The starting design was a 112-residue nanobody modelled against an orphan protein from Pseudoalteromonas tunicata. It sat mainly on its CDR2, which lay across a helical surface and alongside the end of the target chain, with a smaller contribution from CDR3. All structures and outcomes described here were computed rather than measured.

Target sequence: MKTISIIILFGLLSGCSDPVVPQETVVKQVQETQLTQYKTATSALVEQIKANHNTQEIELQAQQLVNLSKGIIDDFLVVYPQCEAYLSALKQAADTIPTLPLADIESGYHADGRLPAFSDPNCYHAKDLLVHPATVQAIAKLGFNEPHLREQAQNELIEVLAHFSQVEMAIKKHSL

Starting nanobody sequence: EVQLVESGGGLVQAGGSLRLSCVASGITISNNSLAWYRQPPGNERDWVATIGRSVTNYADSVKGRFTVSRDNAKNTLYLQMNSLEPEDTATYYCWDRNNNIWGQGTLVTVSS

Predicted starting complex, target first:
């Protein structure tokens, strides 16, 4: 007659009762995560530039901000469809801008020389979410050997935080 | 083969409700900006509603009566239309802004 082996399993009932996350909360978390990621990454990148971090790492962080800005701009365009021609042309240029000489970025995208006209000043806030980190990406490709380039990169990111606040307000007013 | 296919149109009395569906195939719509447009008989196509990742926006004429939504698991865009009026009579189209793709439309007729 075969012996019955008793298998005793203990510790399977370490149940954490996770709260049920409502559908509206999940959608708001996705939105705040993207907006929160942009704001947090911008502030962190300012500190990395001040601390003389590796320029390749700074360029990758600036590229991340450019990519986040595209998703934020897509939602901004739901709120401000009159900005479509302006911001869509900008998004198409996102990978090109960091490869340009700084003077060409200034004349073409800070001063809008390569962008369609717009009549709503709110469009400008959303544009700066992309152009400023793309400019930092271009500066990082040159390197931070000169103090004025490091200062310029810091100023680009500090300035964008005011524009971010305007875009964040517009998006949150139309939250799902 | 990329397609958007609308369904759920039909004849309804004023004050009634309909839910339109727009099923996407060949693309994933989960992060896209999607819109509903409508074309009344003999008129130009008018914007109705848009849904983005985390936002919605509506034409003034439909606010409070229509709700746009998305089911990512079914790759489907919806338009819930309540308190329908004869002026809502139109062919309804869905549009994926990110890919610039239109559906073929579904007819909604609202009778008095």
């Amino acid at each position: 007659m075969k012996t019955i082996s008793i298998i005793i399993l203990f510790g399977l009932l370490s149940g954490c009762s996770d709260p049920v996350v409502p559908q509206e909360t999940v959608v708001k978390q996705v939105q705040e995560t993207q907006l929160t990621q942009y704001k947090t990454a911008t502030s962190a990148l300012v500190e990395q530039i001040k601390a003389n971090h590796n320029t390749q790492e700074i360029e990758l962080q600036a590229q991340q901000l450019v990519n986040l800005s595209k998703g934020i701009i897509d939602d901004f365009l739901v709120v401000y469809p009159q900005c479509e021609a302006y911001l869509s042309a900008l998004k198409q240029a996102a990978d090109t801008i960091p490869t340009l000489p700084l003077a060409d970025i200034e004349s073409g995208y800070h001063a809008d020389g390569r962008l369609p006209a717009f009549s709503d000043p709110n469009c400008y806030h959303a544009k700066d979410l992309l152009v400023h980190p793309a400019t930092v990406q271009a500066i990082a490709k040159l390197g931070f050997n000169e103090p004025h380039l490091r200062e310029q990169a810091q100023n680009e990111l500090i300035e964008v935080l005011a524009h971010f606040s305007q875009v964040e307000m517009a998006i949150k007013k139309h939250s799902l | 083969e990329v397609q958007l296919v609308e369904s759920g149109g039909g004849l309804v009395q004023a004050g009634g409700s309909l839910r339109l569906s727009c099923v996407a195939s060949g693309i994933t719509i989960s992060n896209n900006s999607l819109a509903w447009y409508r074309q009344p008989p003999g008129n130009e196509r008018d914007w109705v509603a848009t849904i983005g990742r985390s936002v919605t926006n509506y034409a003034d004429s439909v606010k409070g009566r229509f709700t746009v939504s998305r089911d990512n698991a079914k790759n489907t865009l919806y338009l819930q239309m309540n308190s329908l009026e004869p002026e809502d009579t139109a062919t309804y189209y869905c549009w994926d802004r990110n890919n610039n793709i239109w559906g073929q439309g579904t007819l909604v007729t609202v009778s008095s």

Residues are numbered sequentially along each chain, not by an antibody convention. In CDR2, V55 rested against the target's D75, V78, I171 and H174, while T50 and N57 also leaned on V78, and I51 on L176. The binder's R53 and S54 hydrogen-bonded to the target's D75, and the main chains of S54 and T56 paired with those of L176 and H174, respectively. From CDR3, R97 lay against the target's L77 and formed a salt bridge with E84.

Trial 1 changed S to W at position 54, in CDR2, and was predicted to be very damaging. The serine had touched the target's Q31 and hydrogen-bonded to D75 through both its hydroxyl and its backbone. Tryptophan kept the main-chain bonds to D75 and L176 and rested against D75, but gave up the hydroxyl bond and the Q31 contact. A bulky ring was probably a poor exchange for a polar group at this site. The edit was dropped.

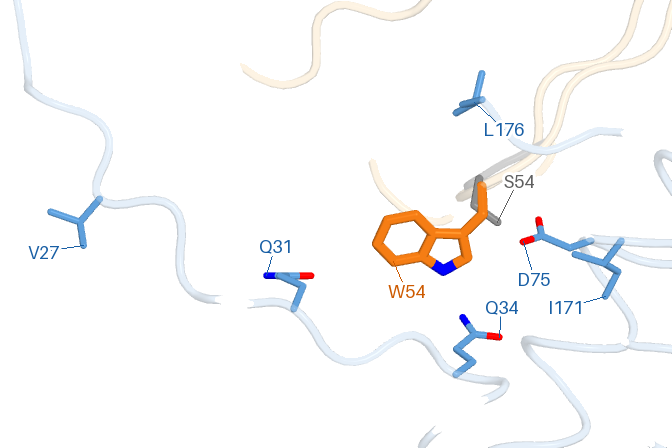
S to W at position 54 near the target's Q31, D75 and L176, with the old side chain in gray, the new one in orange and target residues in blue. Each close-up shows one of several predicted models, with close polar atoms joined by dashes; a bond that most other predictions lack is treated as absent in the text.

In trial 2, V to L at position 55 ranked worse than the starting design. Leucine still met the target's D75, V78 and H174, but touched S175 in place of I171. Its neighbours rearranged too: the binder's R53 and S54 lost their backbone bonds to D75, and S54 left Q31. New contacts from the binder's W47 to the target's P81, and from R53 to V27 and Q34, did not compensate. The longer side chain seems to have pushed the loop out of its seat, and valine stayed.

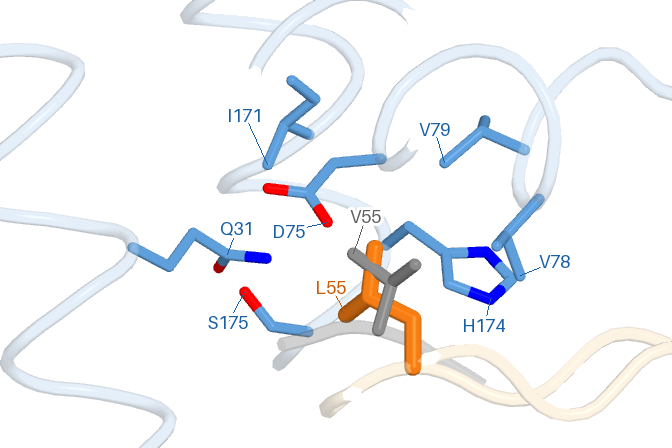
V to L at position 55, among the target's D75, V78, I171, H174 and S175.

Trial 3 moved to CDR1 with S to A at position 33, which was predicted to be harmless but no improvement. Serine had only grazed the target's D74 and V78, and alanine grazed V78 alone. The hydroxyl apparently did little at this edge of the interface. The edit was not carried forward.

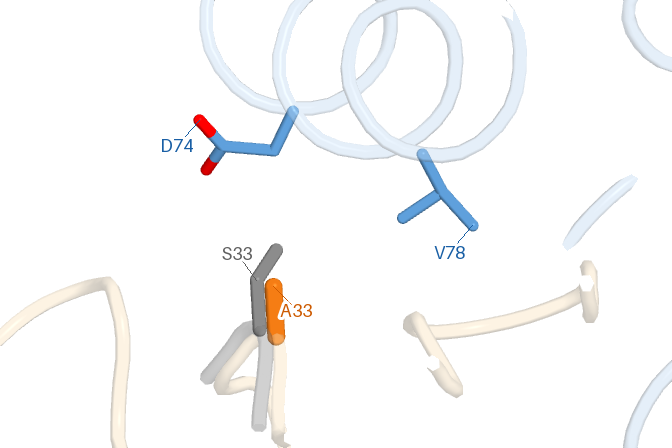
S to A at position 33, beside the target's D74 and V78.

Trial 4 combined R to Y at position 53 with S to H at position 54, and the predicted effect was negative. Tyrosine kept the backbone bond to the target's D75 and added packing against Q34. Histidine kept the main-chain bonds to D75 and L176 but, like tryptophan, lost the side-chain bond to D75 and the contact with Q31. That resemblance casts suspicion on a ring at 54, though the two edits could not be separated. Neither was kept.

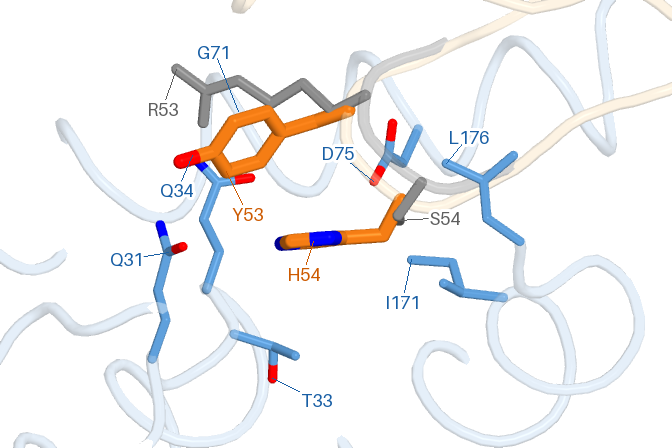
R to Y at position 53 and S to H at position 54, near the target's Q31, Q34 and D75.

Trial 5 made two edits, R to L at position 53 and R to M at position 97, which together were predicted to impair binding severely. The variant could not be placed reliably on the target, so there were no new contacts to read. Methionine could not have reproduced the salt bridge from R97 to the target's E84, and leucine put a greasy side chain near Q34 and D75. Either change, or the removal of both positive charges, might have been responsible, and both were discarded.

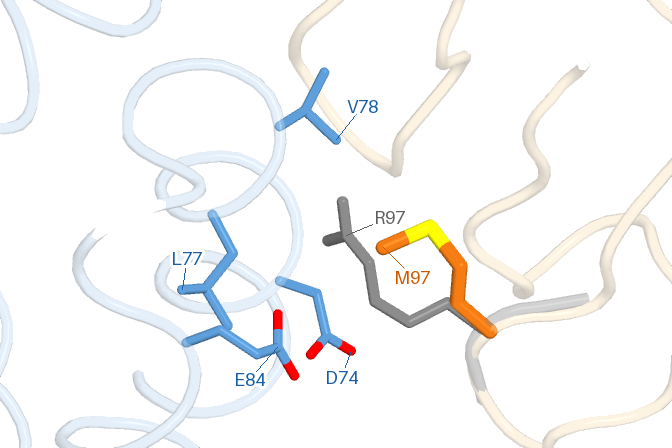
R to M at position 97, with the variant laid onto the earlier design's pose near the target's L77 and E84.

Trial 6 tried S to T at position 33 and was predicted to be helpful. Threonine brushed the target's D74 and V78 just as lightly as serine had, so the contacts did not explain the gain. Its extra methyl group may have steadied the loop, but that is conjecture. This variant became the best design so far.

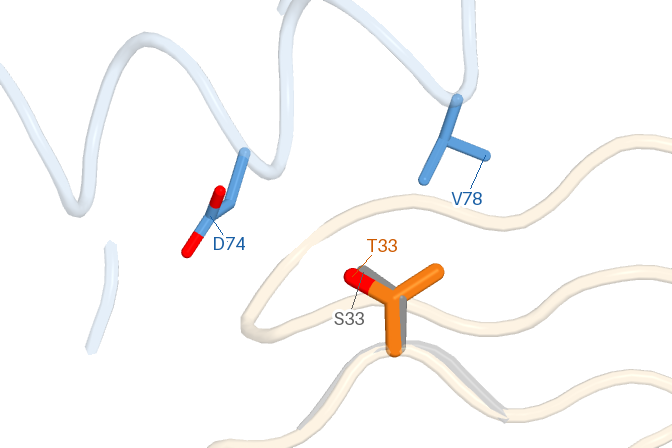
S to T at position 33, with the old binder laid onto the new pose beside the target's D74 and V78.

With threonine in place, trial 7 changed V to P at position 55 and ranked far worse. No trustworthy binding pose emerged. Proline restricts the backbone and removes its amide hydrogen, here between two residues whose main chains bonded to the target. It plausibly distorted that stretch while also giving up valine's fit against the target's V78 and H174. It was not retained.

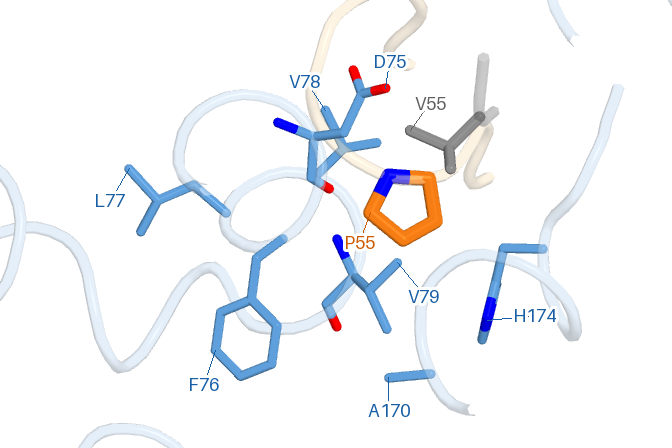
V to P at position 55, with the variant laid onto the earlier design's pose near the target's D75, V78 and H174.

Trial 8, N to D at position 57 in CDR2, was predicted to be harmful. Asparagine had hydrogen-bonded to the backbone of the target's V78, whereas aspartate lost that bond and merely rested against H174. The two side chains are nearly the same shape, but only asparagine can donate a hydrogen bond to a backbone carbonyl, which likely accounts for the difference. Asparagine stayed.

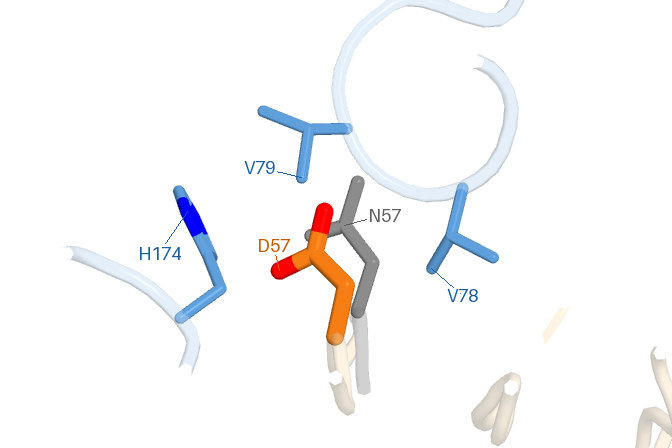
N to D at position 57, near the target's V78, V79 and H174.

In trial 9, V to E at position 55 was predicted to be strongly damaging. The variant found no dependable pose. Valine's site was lined by the target's hydrophobic V78 and I171 and bordered by the acidic D75, so glutamate would presumably have had to bury its charge next to another negative one. The edit was set aside.

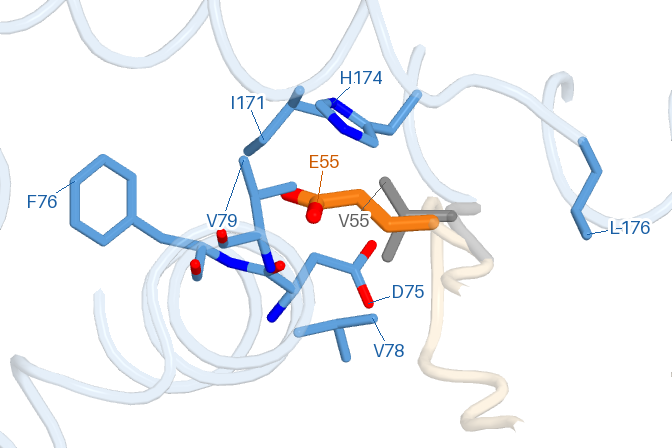
V to E at position 55, with the variant laid onto the earlier design's pose among the target's D75, V78, I171 and H174.

Trial 10 changed R to Q at position 53 and was predicted to be tolerated, ranking about level with the best design so far. Arginine by then lay against the target's Q34. Glutamine lost that contact but kept the backbone bond to D75, suggesting that neither the positive charge nor the Q34 contact was essential in this design. With nothing gained, arginine remained.

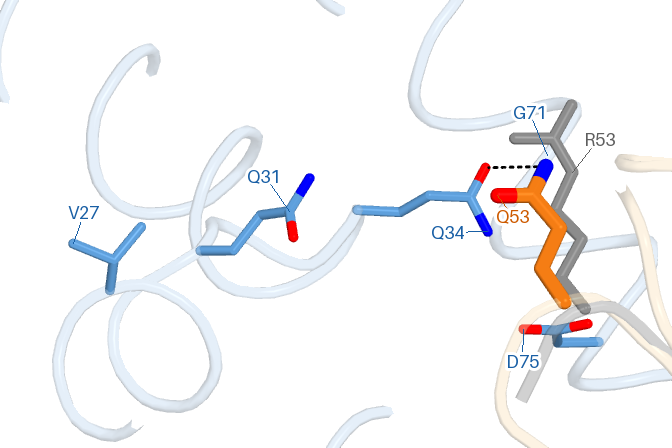
R to Q at position 53, near the target's Q34 and D75.

Trial 11 tested T to L at position 50, in CDR2, and ranked worse. Both side chains lay against the target's V78, and leucine found no additional partner. A more hydrophobic residue might seem a natural match for valine, but perhaps there was room only for a small one. The contacts alone did not settle this, and threonine was kept.

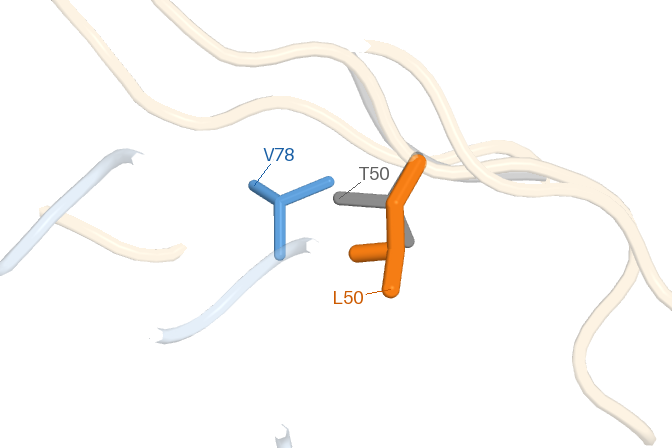
T to L at position 50, next to the target's V78.

Trial 12 changed S to E at position 54 and was predicted to improve binding. The pose shifted. Glutamate gave up serine's Q31 contact and side-chain bond to D75, and instead reached the target's T33 and Q34, hydrogen-bonding to the backbone of Q34. The main-chain bonds to D75 and L176 survived. The gain came even though the new charge lay close to D75 and the binder's V55 slipped off I171. A flexible polar side chain could apparently find a replacement hydrogen bond where tryptophan and histidine had not. Glutamate joined the threonine at 33 in the best design so far.

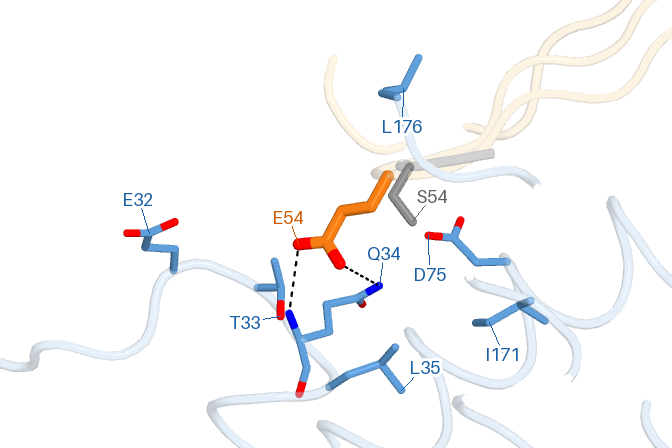
S to E at position 54, near the target's T33, Q34, D75 and L176.

On that background, trial 13 made the edit R to N at position 53, and its predicted effect was negative. The backbone bond to the target's D75 persisted, and the binder's V55 even regained I171, so no lost contact accounted for the result. Asparagine may have been too short, or arginine's charge may have mattered more with E54 beside it, since glutamine had been tried only next to serine. The edit was dropped.

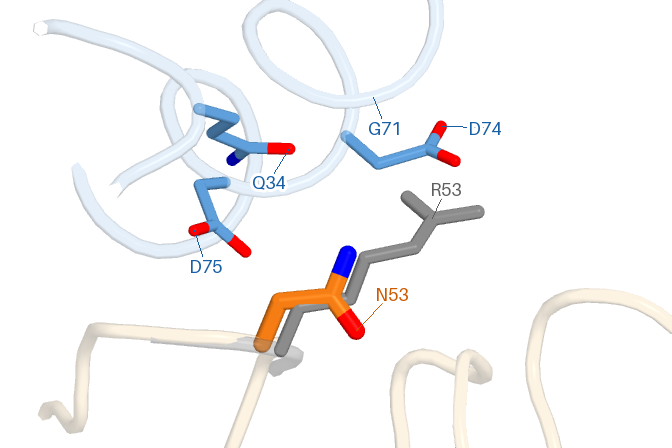
R to N at position 53, near the target's Q34, D74 and D75.

In trial 14, T to Y at position 50 was predicted to impair binding greatly. Tyrosine, like threonine, touched only the target's V78, and the binder's V55 again recovered I171. The contacts offered no direct explanation, but the larger penalty for tyrosine than for leucine was consistent with a cramped site. Threonine stayed.

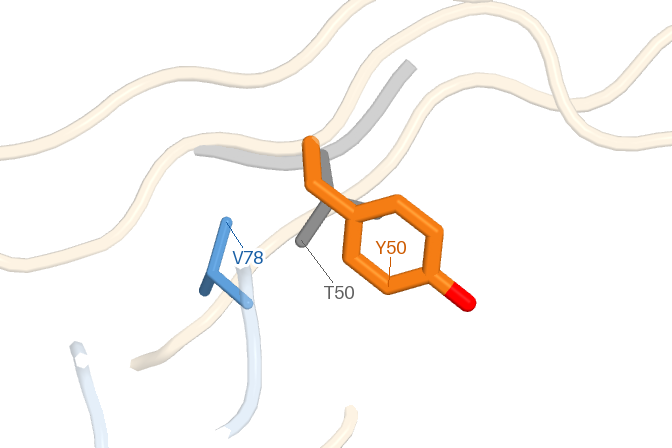
T to Y at position 50, next to the target's V78.

Trial 15 paired T to S at position 56 with R to K at position 97 and was predicted to be advantageous. Serine gave up threonine's packing on the target's L176, but kept the main-chain pairing with H174 and added a backbone bond to its side chain. In the best design so far, R97 had no longer bridged to the target's E84, lying instead against L77 and bonding to the backbone of D74. Lysine left those partners and restored the salt bridge. The binder's R53 also settled against Q34. Either edit could have supplied the gain, and both were carried forward.

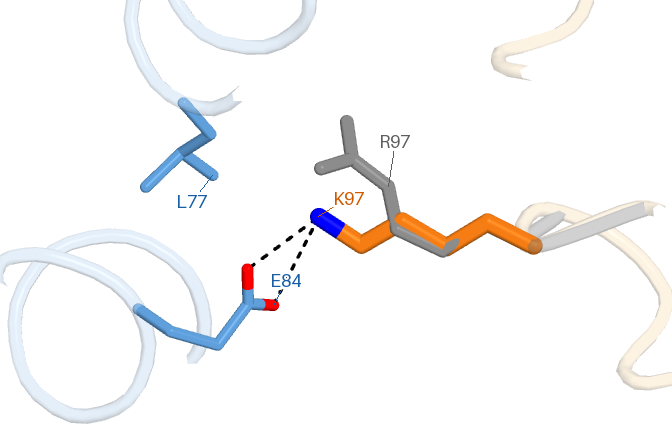
R to K at position 97, with the old binder laid onto the new pose near the target's L77 and E84.

Trial 16 combined R to Y at position 53 with S to I at position 56 and ranked worse. Tyrosine still lay against the target's Q34 and kept the backbone bond to D75, but lost arginine's hydrogen bond to Q34. Isoleucine kept the main-chain pairing with H174 and picked up L176, at the cost of the bond to the H174 side chain. Meanwhile, the binder's E54 traded packing on Q34 for L35, and V55 touched I171. Exchanging hydrogen bonds for nonpolar contact seemed a poor bargain, though neither edit could be blamed alone. Both were rejected.

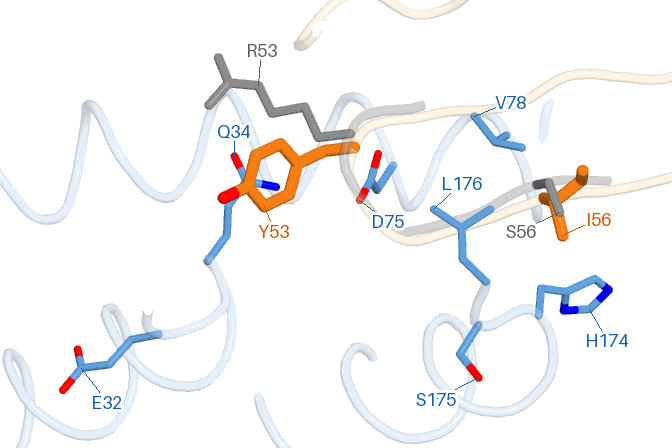
R to Y at position 53 and S to I at position 56, near the target's Q34, D75, H174 and L176.

Trial 17 put V to S at position 55 together with S to I at position 56, and the pair was predicted to be highly damaging. No credible pose was obtained. Serine would have left a smaller, polar group where valine had nestled against the target's D75, V78 and H174. Isoleucine at 56 had been compatible with a pose in the previous trial, which points toward position 55 without isolating it. Neither edit was kept.

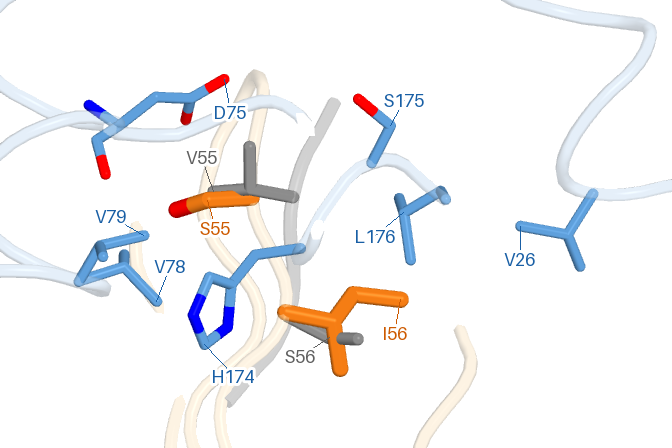
V to S at position 55 and S to I at position 56, with the variant laid onto the earlier design's pose near the target's D75, V78, H174 and L176.

The best design overall was the one from trial 15, carrying S to T at position 33, S to E at position 54, T to S at position 56 and R to K at position 97. It ranked far better than the starting design, and its interface was predicted with confidence.

Final nanobody sequence: EVQLVESGGGLVQAGGSLRLSCVASGITISNNTLAWYRQPPGNERDWVATIGREVSNYADSVKGRFTVSRDNAKNTLYLQMNSLEPEDTATYYCWDKNNNIWGQGTLVTVSS

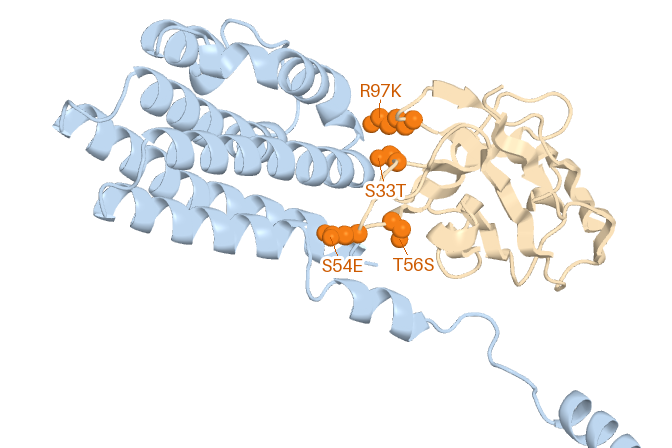
The whole final complex, with the target in pale blue, the binder in pale orange and the side chains that differ from the start as orange spheres.

Against this target, the predictions favored a CDR2 whose main chain bonded to the target's D75, H174 and L176, with a compact hydrophobic residue at its centre. Valine at binder position 55, seated on the target's D75, V78 and H174, outranked every replacement tried, although its contact with I171 was dispensable. Around it, the preference was for a small threonine at 50 against V78, a hydrogen-bond donor at 57 for the V78 backbone, and a flexible glutamate at 54 reaching the target's T33 and Q34. Position 53 suited a long polar side chain, with arginine retained and glutamine tolerated. Serine at 56 and lysine at 97, the latter facing the target's E84, were favored as a pair, and threonine at binder position 33 helped for reasons the contacts did not reveal. The predictions argued against bulk at 50, rings at 54, a longer, charged or backbone-restricting residue at 55, asparagine at 53, aspartate at 57, and replacing the arginines at both 53 and 97 with hydrophobic residues.